# Substitutions in a minibinder against a Bacillota universal stress protein

The binder covered a largely hydrophobic surface of a universal stress protein from Bacillota. This surface comprised the edge of the target's C-terminal strand, the loop leading into it, parts of the flanking helices and a stretch near the N-terminus.

Target sequence: MLLMQEECMKKILVPVDGSNVSRKAAEKAVEIGKLINAEITFITVVNLPSEDKYSIFGMNVETAFETNRKEMLKKLIHEETRMLDIIVRNLDYGSLAVTKKVIVGKASEEIVKMADKEKFDLIVMGRRGFTNIERFFIGSTTQKVLAAATCPVMVIQD

Starting binder, 79 residues: MDRFRAREEYGENPDEIRRILEYNPPDGPDILVANVPSFSRSTLRGLLPLLKALIEADPDLSPEEKERNIRIVEEALGF

Structure prediction before any mutation:
Amino acid sequence: MLLMQEECMKKILVPVDGSNVSRKAAEKAVEIGKLINAEITFITVVNLPSEDKYSIFGMNVETAFETNRKEMLKKLIHEETRMLDIIVRNLDYGSLAVTKKVIVGKASEEIVKMADKEKFDLIVMGRRGFTNIERFFIGSTTQKVLAAATCPVMVIQD
Amino acid sequence: MDRFRAREEYGENPDEIRRILEYNPPDGPDILVANVPSFSRSTLRGLLPLLKALIEADPDLSPEEKERNIRIVEEALGF
């Protein structure tokens, strides 16, 4: 019989999109991780238009759109990987186990899916994303994660 | 002084009630720990030690304030 280490949190998932509040969320996650000696995974989700949007307009642009989409995806992945590397390099995580992941998809869906599939105990994320400037409102990604997550979500405000 | 506050928030569906546990750290903006009722008992037992550690590490709380904040967290998580 394998005993789980007492129900303390050991795995923290941190979505990062380059916004100031997501950087603060990453810093807070490291602070929390040091309190409980947690593993931290920083995840960045690259969002690209779906084929559903492509199919709405139909024919004759499929090949050009697919080529442009693949090239844009490569560029976005490279840019987001570099962004994530810079942010994580600037964190003072000490001896904590840290993993970085760049995933393609819809942010809220991939965050919730990752947390569930890989058994994360806590999600730490910013109240707003890169494109949301309203102080009082929870960003759409954060709202969707709060609605769907099956582990605690700690939301960091700026 | 209360670092933790429990409140209820209604979602887009009026039948959907979320218990929000708010944490206001001494050195930063508010932190929300959301959606407490949807978590398993095992998850809540793992969260409790973290929240207690945050309270115990707080330099501005008296022992009495720490005890009160621990009680707030325990009640919000259902312990």
């Amino acid at each position: 019989m394998l005993l789980m280490q007492e129900e303390c949190m050991k795995k923290i998932l941190v979505p990062v999109d380059g916004s100031n509040v997501s950087r603060k969320a990453a810093e807070k996650a490291v602070e929390i991780g040091k309190l409980i000696n947690a593993e931290i995974t920083f995840i960045t989700v690259v969002n690209l238009p779906s084929e559903d949007k492509y199919s709405i307009f139909g024919m004759n642009v499929e090949t050009a759109f697919e080529t442009n989409r693949k090239e844009m995806l490569k560029k976005l992945i490279h840019e987001e990987t570099r962004m994530l590397d810079i942010i994580v390099r600037n964190l003072d995580y000490g001896s904590l186990a840290v993993t970085k992941k760049v995933i393609v998809g819809k942010a809220s869906e991939e965050i919730v899916k990752m947390a569930d599939k890989e058994k994360f105990d806590l999600i730490v994320m910013g109240r707003r994303g890169f494109t949301n400037i309203e102080r009082f409102f929870i960003g759409s990604t954060t709202q969707k994660v709060l609605a769907a997550a099956t582990c605690p979500v700690m939301v960091i405000q700026d | 002084m209360d670092r933790f506050r429990a409140r209820e928030e209604y979602g887009e569906n009026p039948d959907e009630i979320r218990r929000i546990l708010e944490y206001n750290p001494p050195d930063g903006p508010d932190i929300l720990v959301a959606n407490v009722p949807s978590f398993s008992r095992s998850t809540l037992r793992g969260l409790l030690p973290l929240l207690k550690a945050l309270i115990e590490a707080d330099p501005d709380l008296s022992p009495e304030e720490k005890e009160r904040n621990i009680r707030i967290v325990e009640e919000a998580l259902g312990f």

All structures and changes in binding reported here were predicted and scored computationally, not measured in a laboratory.

In the starting design, binder residues Asp30, Leu32 and Ala34 paired with the target strand through backbone hydrogen bonds to Gln157, Val155 and Val153, respectively. Phe39, in the following binder loop, rested on the target loop around Pro152. A binder helix made further contacts with target Glu7, Met9, Ile32 and Pro152. Each step made two substitutions in the best design so far and was compared with that design. All substituted residues belong to the binder.

## 1. Pro29 and Phe39

Glycine in place of Pro29, with methionine in place of Phe39, was far inferior by the score. Pro29 had rested against target Gln157, and Phe39 against target Thr150, Cys151 and Pro152. The variant could not be placed reliably on the target. Both substitutions added flexibility, one to the backbone and one to a side chain, which may have loosened these loop contacts.

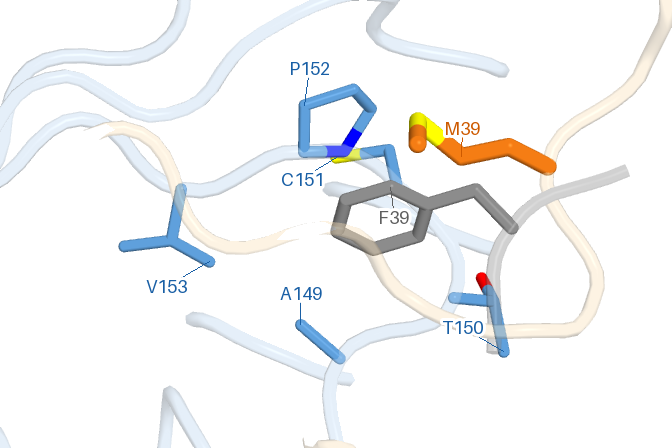
Methionine in place of Phe39 near target Thr150, Cys151 and Pro152, with the old side chain gray, the new one orange and target residues blue. Dashes in these pictures mark polar contacts in a single prediction; a bond that most other predictions lack is treated as absent in the text.

## 2. Pro25 and Phe39

The predicted effect of serine in place of Pro25 and tyrosine in place of Phe39 was strongly negative. Pro25 lay in a loop without a persistent target contact, and the variant had no dependable binding geometry. The tyrosine hydroxyl may have fitted poorly against the target loop, or losing proline may have relaxed the binder's own loop.

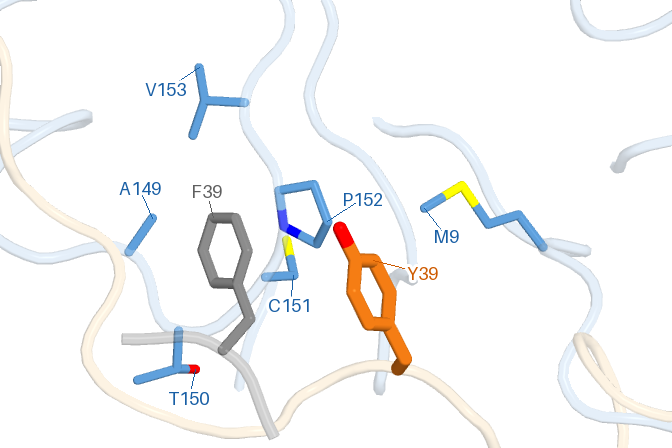
Tyrosine in place of Phe39, overlaid on the earlier pose, near target Thr150, Cys151 and Pro152.

## 3. Ile31 and Leu50

A variant with valine in place of both Ile31 and Leu50 came out behind in the prediction. Ile31, on the pairing strand, had contacted target Lys28, Met154 and Ile156, while Leu50 reached from the helix to target Ile32. The new complex was uncertain, but each valine is one carbon smaller and may have left hydrophobic space unfilled.

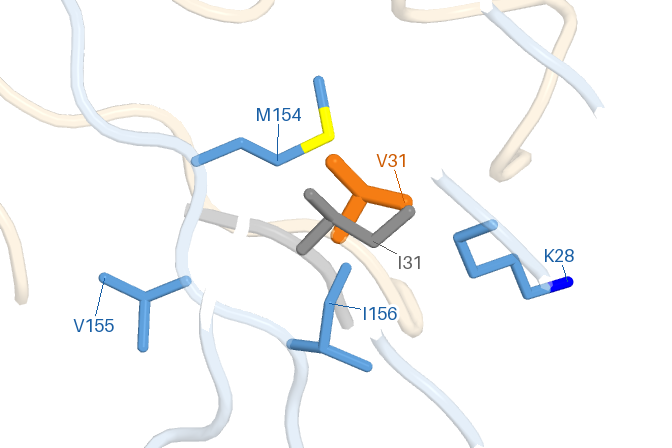
Valine in place of Ile31 near target Lys28, Met154 and Ile156.

## 4. Pro29 and Ser42

Leucine in place of Pro29 and aspartate in place of Ser42 were together computed to be highly unfavorable. Pro29 had contacted target Gln157, and Ser42, in the helix, had only grazed target Glu7. No reliable arrangement emerged for the variant, so repulsion between the new aspartate and that glutamate remained only a possibility.

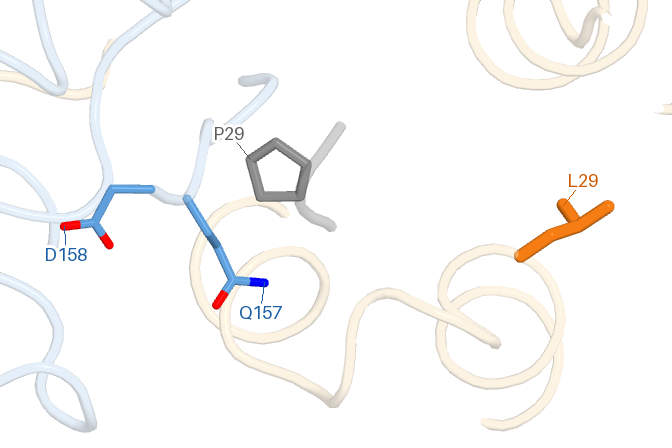
Leucine in place of Pro29, overlaid on the earlier pose, near target Gln157 and Asp158.

## 5. Phe39 and Thr43

With histidine in place of Phe39 and phenylalanine in place of Thr43, the design came out far behind in the prediction. Both original residues had leaned on target Pro152, and the variant's position was unresolved. A more polar ring at 39 and a much bulkier side chain at 43 could each have disturbed this shared contact.

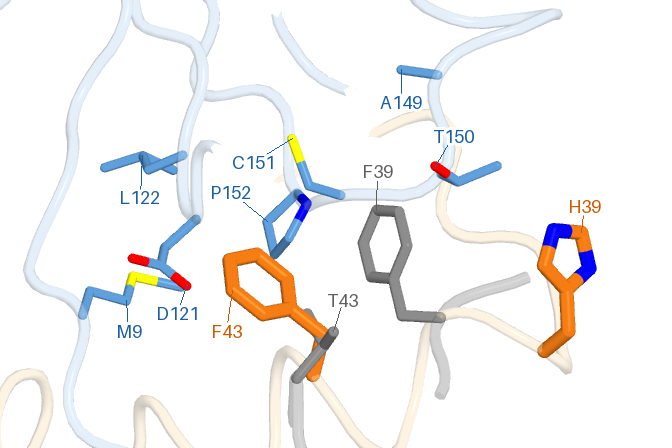
Histidine in place of Phe39 and phenylalanine in place of Thr43, overlaid on the earlier pose, near target Met9, Leu122 and Pro152.

## 6. Pro29 and Ala34

Valine in place of Pro29, with tyrosine in place of Ala34, was far superior by the score, and both were carried forward. Tyr34 retained alanine's backbone hydrogen bond to target Val153 and its contact with Leu146, and also reached Val155. Val29 only brushed target Ile156 and Gln157.

Elsewhere, binder Arg18 settled against target Leu146, binder Asp27 formed a salt bridge with target Lys28, and binder Leu50 met target Met154. The tyrosine ring plausibly covered hydrophobic surface beyond the reach of a methyl group, although its contribution was not separated from that of Val29.

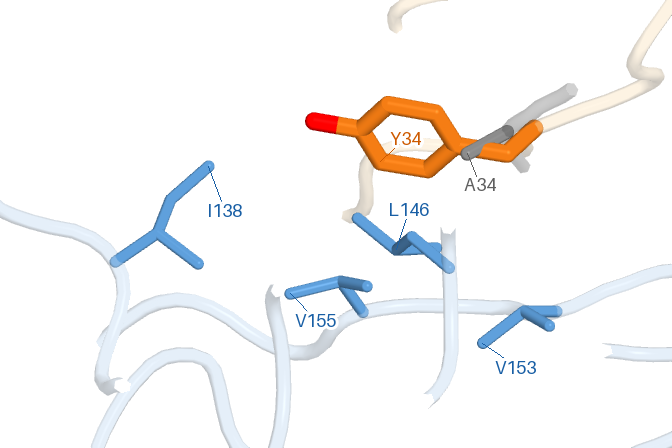
Tyrosine in place of Ala34 near target Leu146, Val153 and Val155.

## 7. Arg18 and Leu32

Tryptophan in place of Arg18 and isoleucine in place of Leu32 had a negative predicted effect. Trp18, on another binder strand, still contacted target Leu146 but lacked arginine's hydrogen bond to Gln143. Ile32 lay against target Met154, without leucine's backbone bond to Val155 or its contact with Gln157. Binder Asp30 also lost its backbone bond and Asp27 its salt bridge, suggesting that the strand pairing had frayed.

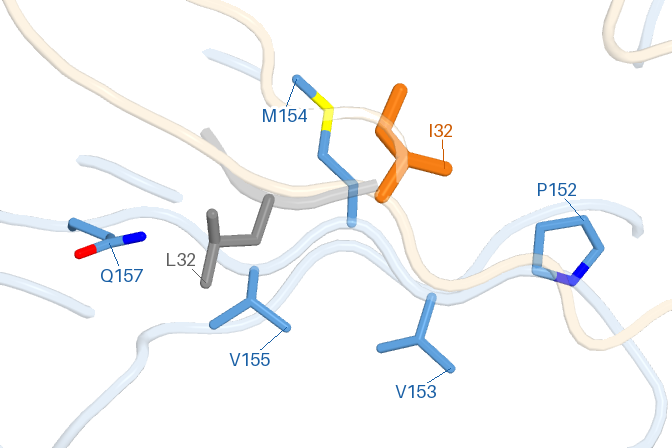
Isoleucine in place of Leu32 near target Met154, Val155 and Gln157.

## 8. Leu32 and Ala53

Isoleucine in place of Leu32, now with lysine in place of Ala53, was computed to be strongly unfavorable. Lys53, in the helix, kept alanine's contact with target Leu35 and added a hydrogen bond to its backbone. Ile32 again contacted target Met154 and lacked the bond to Val155, while binder Arg18 and Leu50 lost their packing on target Leu146 and Met154, respectively. The repeated loss of the strand bond suggested that isoleucine, which branches next to the backbone, fitted this position poorly.

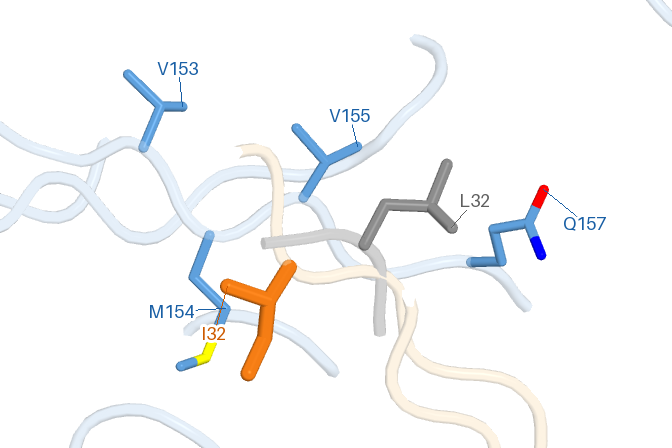
Isoleucine in place of Leu32 beside target Val153, Met154, Val155 and Gln157.

## 9. Phe39 and Leu54

The design with methionine in place of both Phe39 and Leu54 was inferior by the score. Phe39 had spanned target Ala149 through Pro152, whereas Met39 reached only Pro152. In the helix, position 54 exchanged target Leu35 for Met154. A flexible chain probably covered the target loop less well than a flat ring, though losing the Leu35 contact may also have mattered.

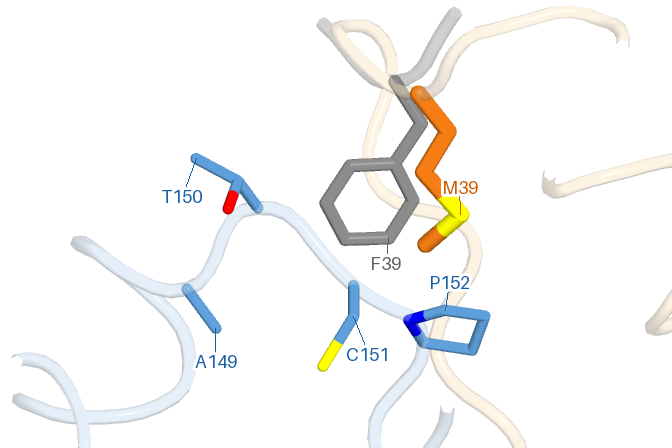
Methionine in place of Phe39 beside target Ala149 through Pro152.

## 10. Thr43 and Leu51

Tryptophan in place of Thr43 and glutamine in place of Leu51 came out far behind in the prediction. Thr43 had sat against target Pro152, and Leu51 had made marginal contact with Met154. The variant gave no trustworthy complex. The large indole may have crowded the interface, or the polar glutamine may have weakened packing around the binder helix.

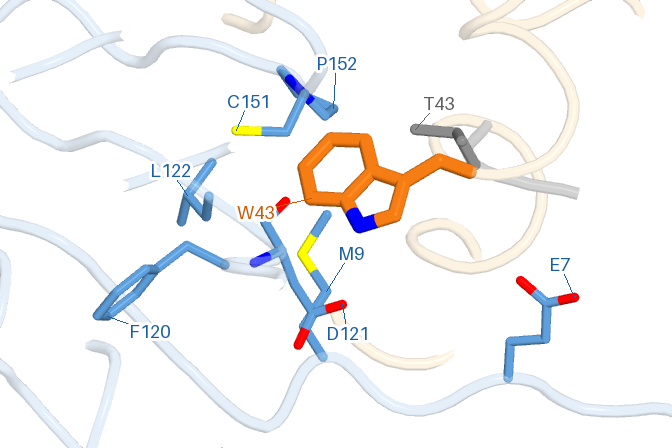
Tryptophan in place of Thr43, overlaid on the earlier pose, near target Met9, Leu122 and Pro152.

## 11. Asp27 and Leu54

The predicted effect was negative for tryptophan in place of Asp27 with isoleucine in place of Leu54. Asp27, in a loop, had paired with target Lys28 while lying near the like-charged Glu31, and Trp27 found no lasting contact. Ile54 only skimmed target Ile32, Leu35 and Met154, and binder Leu50 lost its contact with Met154. Any relief of charge repulsion apparently did not offset the lost salt bridge and looser helix packing.

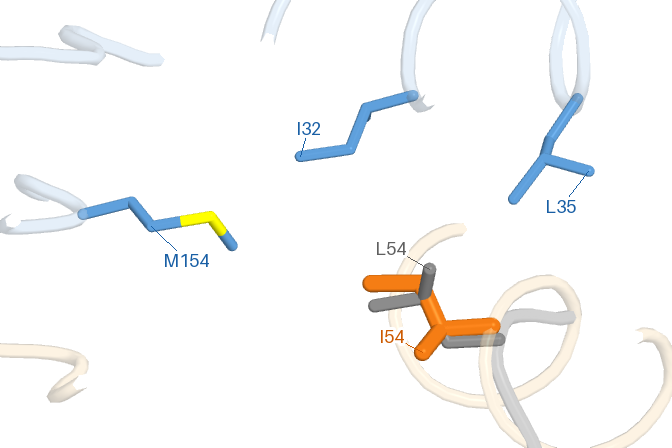
Isoleucine in place of Leu54 near target Ile32, Leu35 and Met154.

## 12. Arg18 and Leu32

Glutamate in place of Arg18, with valine in place of Leu32, was far inferior by the score. Glu18 lost arginine's contacts with target Gln143 and Leu146. Val32 lost the contact with target Gln157 but kept the backbone bond to Val155. Because valine also branches next to the backbone, branching alone could not explain why isoleucine had lost that bond. Here the missing side-chain contacts were a likelier cause of the decline.

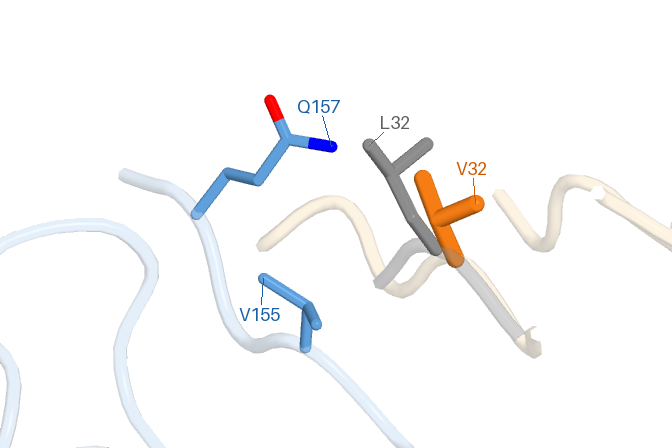
Valine in place of Leu32 near target Val155 and Gln157.

## 13. Arg18 and Ser42

Alanine in place of Arg18 and asparagine in place of Ser42 were computed to be highly unfavorable as a pair. Ala18 no longer engaged target Gln143 or Leu146, and position 42 had no consistent target contact before or after. This pointed to the loss of arginine's long, hydrogen-bonding side chain, although asparagine could also have destabilized the binder helix.

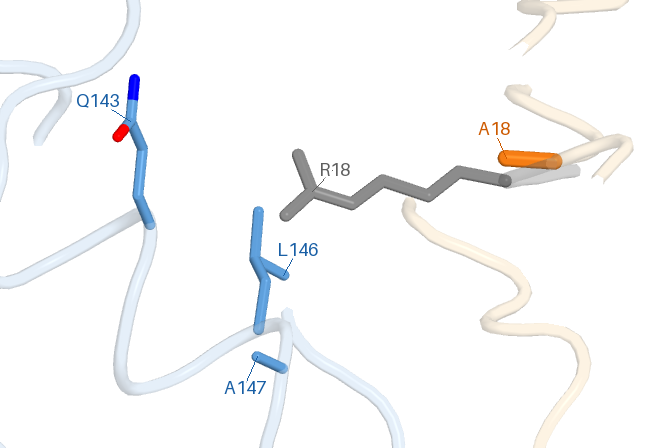
Alanine in place of Arg18 near target Gln143, Leu146 and Ala147.

## 14. Phe39 and Ala53

Tryptophan in place of Phe39 and glycine in place of Ala53 had a strongly negative predicted effect. Despite its size, Trp39 contacted only target Cys151 and Pro152, giving up Ala149 and Thr150. Gly53 scarcely reached target Leu35, and binder Arg18 and Leu50 lost their packing on target Leu146 and Met154. The larger ring may have matched the loop poorly, and glycine tends to weaken helices.

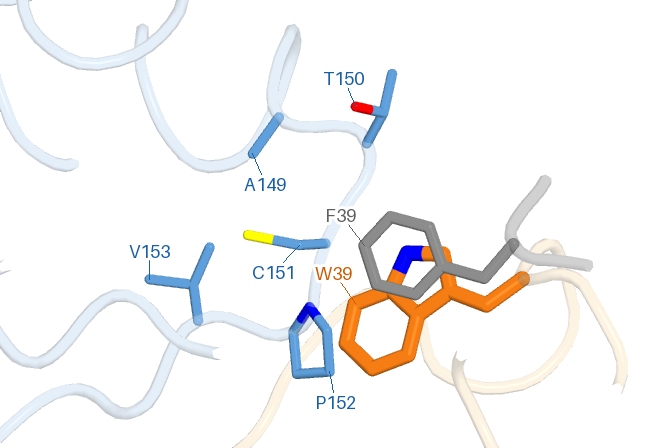
Tryptophan in place of Phe39 beside target Ala149 through Val153.

## 15. Asp30 and Leu51

With alanine in place of Asp30 and isoleucine in place of Leu51, the design came out behind in the prediction. Ala30 lost the backbone bond and packing with target Gln157, and made only glancing contact with Val155 and Ile156. Ile51 lost a faint contact with target Met154, and binder Arg18 no longer lay against target Leu146. Alanine can form the same backbone bond as aspartate, so the loss probably reflected a local shift of the strand.

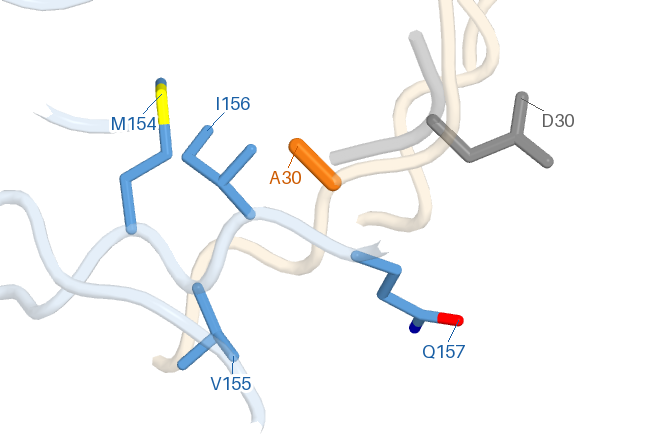
Alanine in place of Asp30 near target Val155, Ile156 and Gln157.

## 16. Pro26 and Ala53

Serine in place of Pro26 and lysine in place of Ala53 came out ahead in the prediction, and both were carried forward. Loop position 26 had no stable target contact in either form. Lys53 preserved the packing on target Leu35 and hydrogen-bonded to its backbone, a pattern suited to a long aliphatic chain ending in an amine. Binder Val29 gained contact with target Lys28, while binder Arg18 and Asp30 lost packing on target Leu146 and Gln157.

Lys53 had made the same bond in step 8, which suggested that Ile32 was the liability there. An indirect benefit from Ser26 could not be excluded.

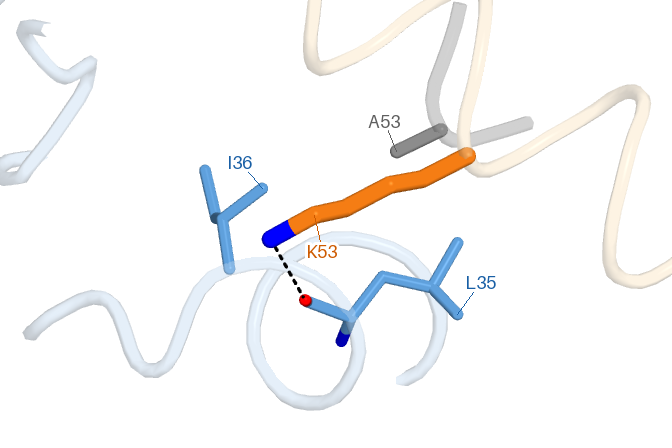
Lysine in place of Ala53 near target Leu35 and Ile36.

## 17. Ile31 and Phe39

Phenylalanine in place of Ile31, with tyrosine in place of Phe39, was far inferior by the score to the best design so far. Ile31 had fitted among target Lys28, Met154 and Ile156, and Phe39 against Thr150 through Pro152. The variant could not be positioned with confidence. A ring may have been too bulky at 31, but Tyr39 had also accompanied an unresolved complex in step 2.

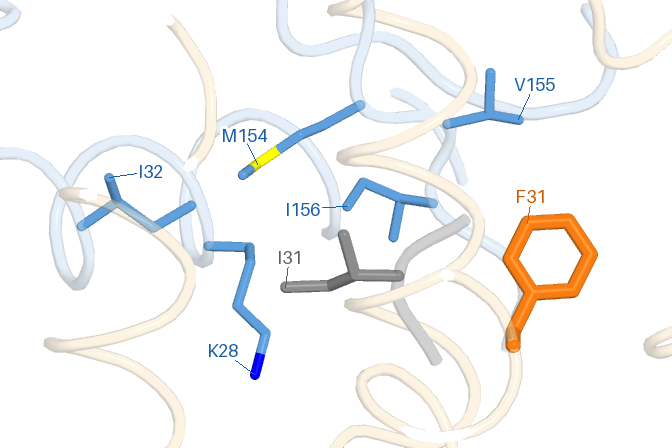
Phenylalanine in place of Ile31, overlaid on the earlier pose, near target Lys28, Met154 and Ile156.

## 18. Arg18 and Asp30

The combination of glutamate in place of Arg18 and tryptophan in place of Asp30 was computed to be strongly unfavorable. Position 18 traded slight contacts with target Ile138 and Gln143 for a slight one with Leu146. Trp30 lay against target Gln157 without the backbone bond, and the binder shifted. Its Ile31 lost target Lys28 and Ile156, and its Leu32 lost the bond to Val155, although its Leu50 gained target Met9. Disrupted strand pairing was the likeliest explanation.

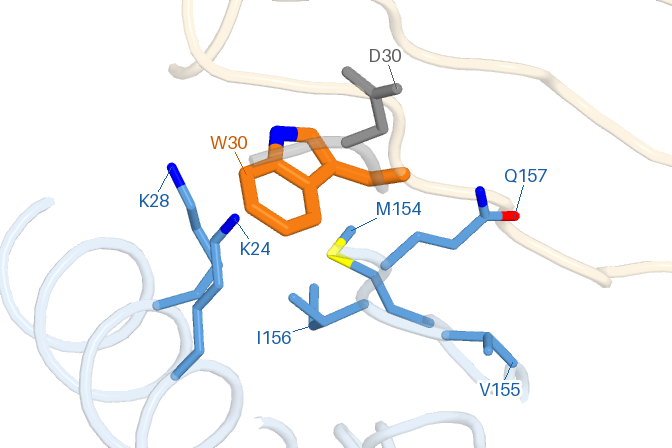
Tryptophan in place of Asp30 near target Lys28, Ile156 and Gln157.

## 19. Asp30 and Thr43

Glutamine in place of Asp30 and isoleucine in place of Thr43 had a large negative predicted effect. Gln30 kept the backbone bond to target Gln157 and added a further hydrogen bond to it. Ile43 contacted target Pro152, as threonine had. The contacts did not explain this result.

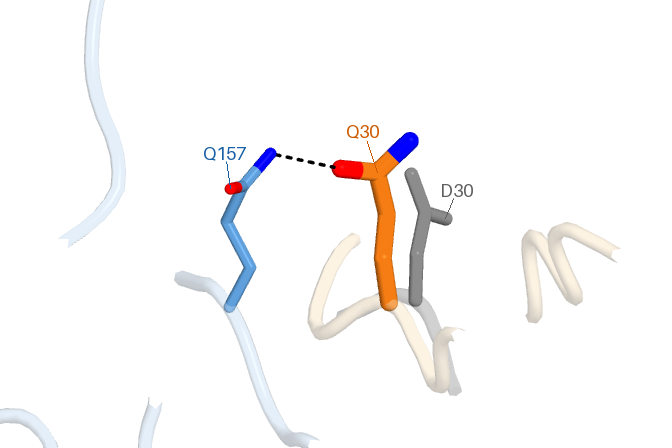
Glutamine in place of Asp30 near target Gln157.

## The final design and what the predictions favor

The best design overall came from step 16 and was far superior to the start by the score, with a confidently predicted interface. It carried serine in place of Pro26, valine in place of Pro29, tyrosine in place of Ala34 and lysine in place of Ala53.

Final sequence: MDRFRAREEYGENPDEIRRILEYNPSDGVDILVYNVPSFSRSTLRGLLPLLKKLIEADPDLSPEEKERNIRIVEEALGF

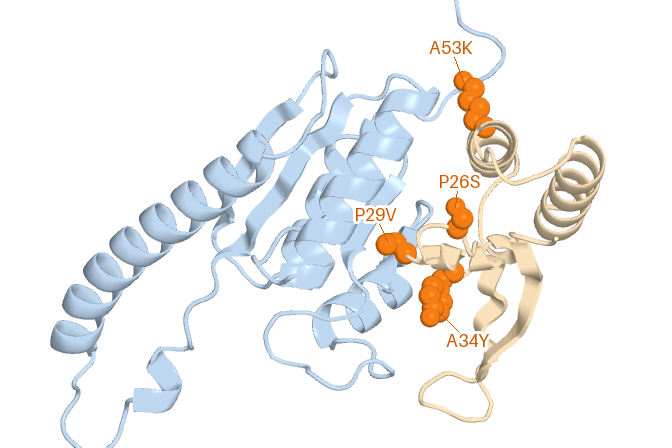
The whole final complex, with the target pale blue, the binder pale orange and side chains that differ from the start as orange spheres.

Because substitutions came in pairs, preferences at single positions are inferences. The predictions favor a binder strand paired with the target's C-terminal strand, with Asp30 and Leu32 making backbone bonds to target Gln157 and Val155. Along that strand, they favor a medium aliphatic side chain, Ile31, against target Lys28, Met154 and Ile156, and an aromatic one, Tyr34, over target Leu146 and Val155.

Around target Pro152, the predictions favor phenylalanine at binder position 39 and a small threonine at 43. Against the target helix bearing Ile32 and Leu35, they favor leucines at 50 and 54 and a hydrogen-bonding lysine at 53. At the margins, they favor keeping binder Asp27 opposite target Lys28 and binder Arg18 near target Gln143.

The predictions disfavor replacing Phe39, even with another ring, enlarging position 43, or shortening the helix's contacting side chains. They also disfavor the substitutions tried at positions 30 to 32, where new side-chain contacts did not make up for lost backbone pairing.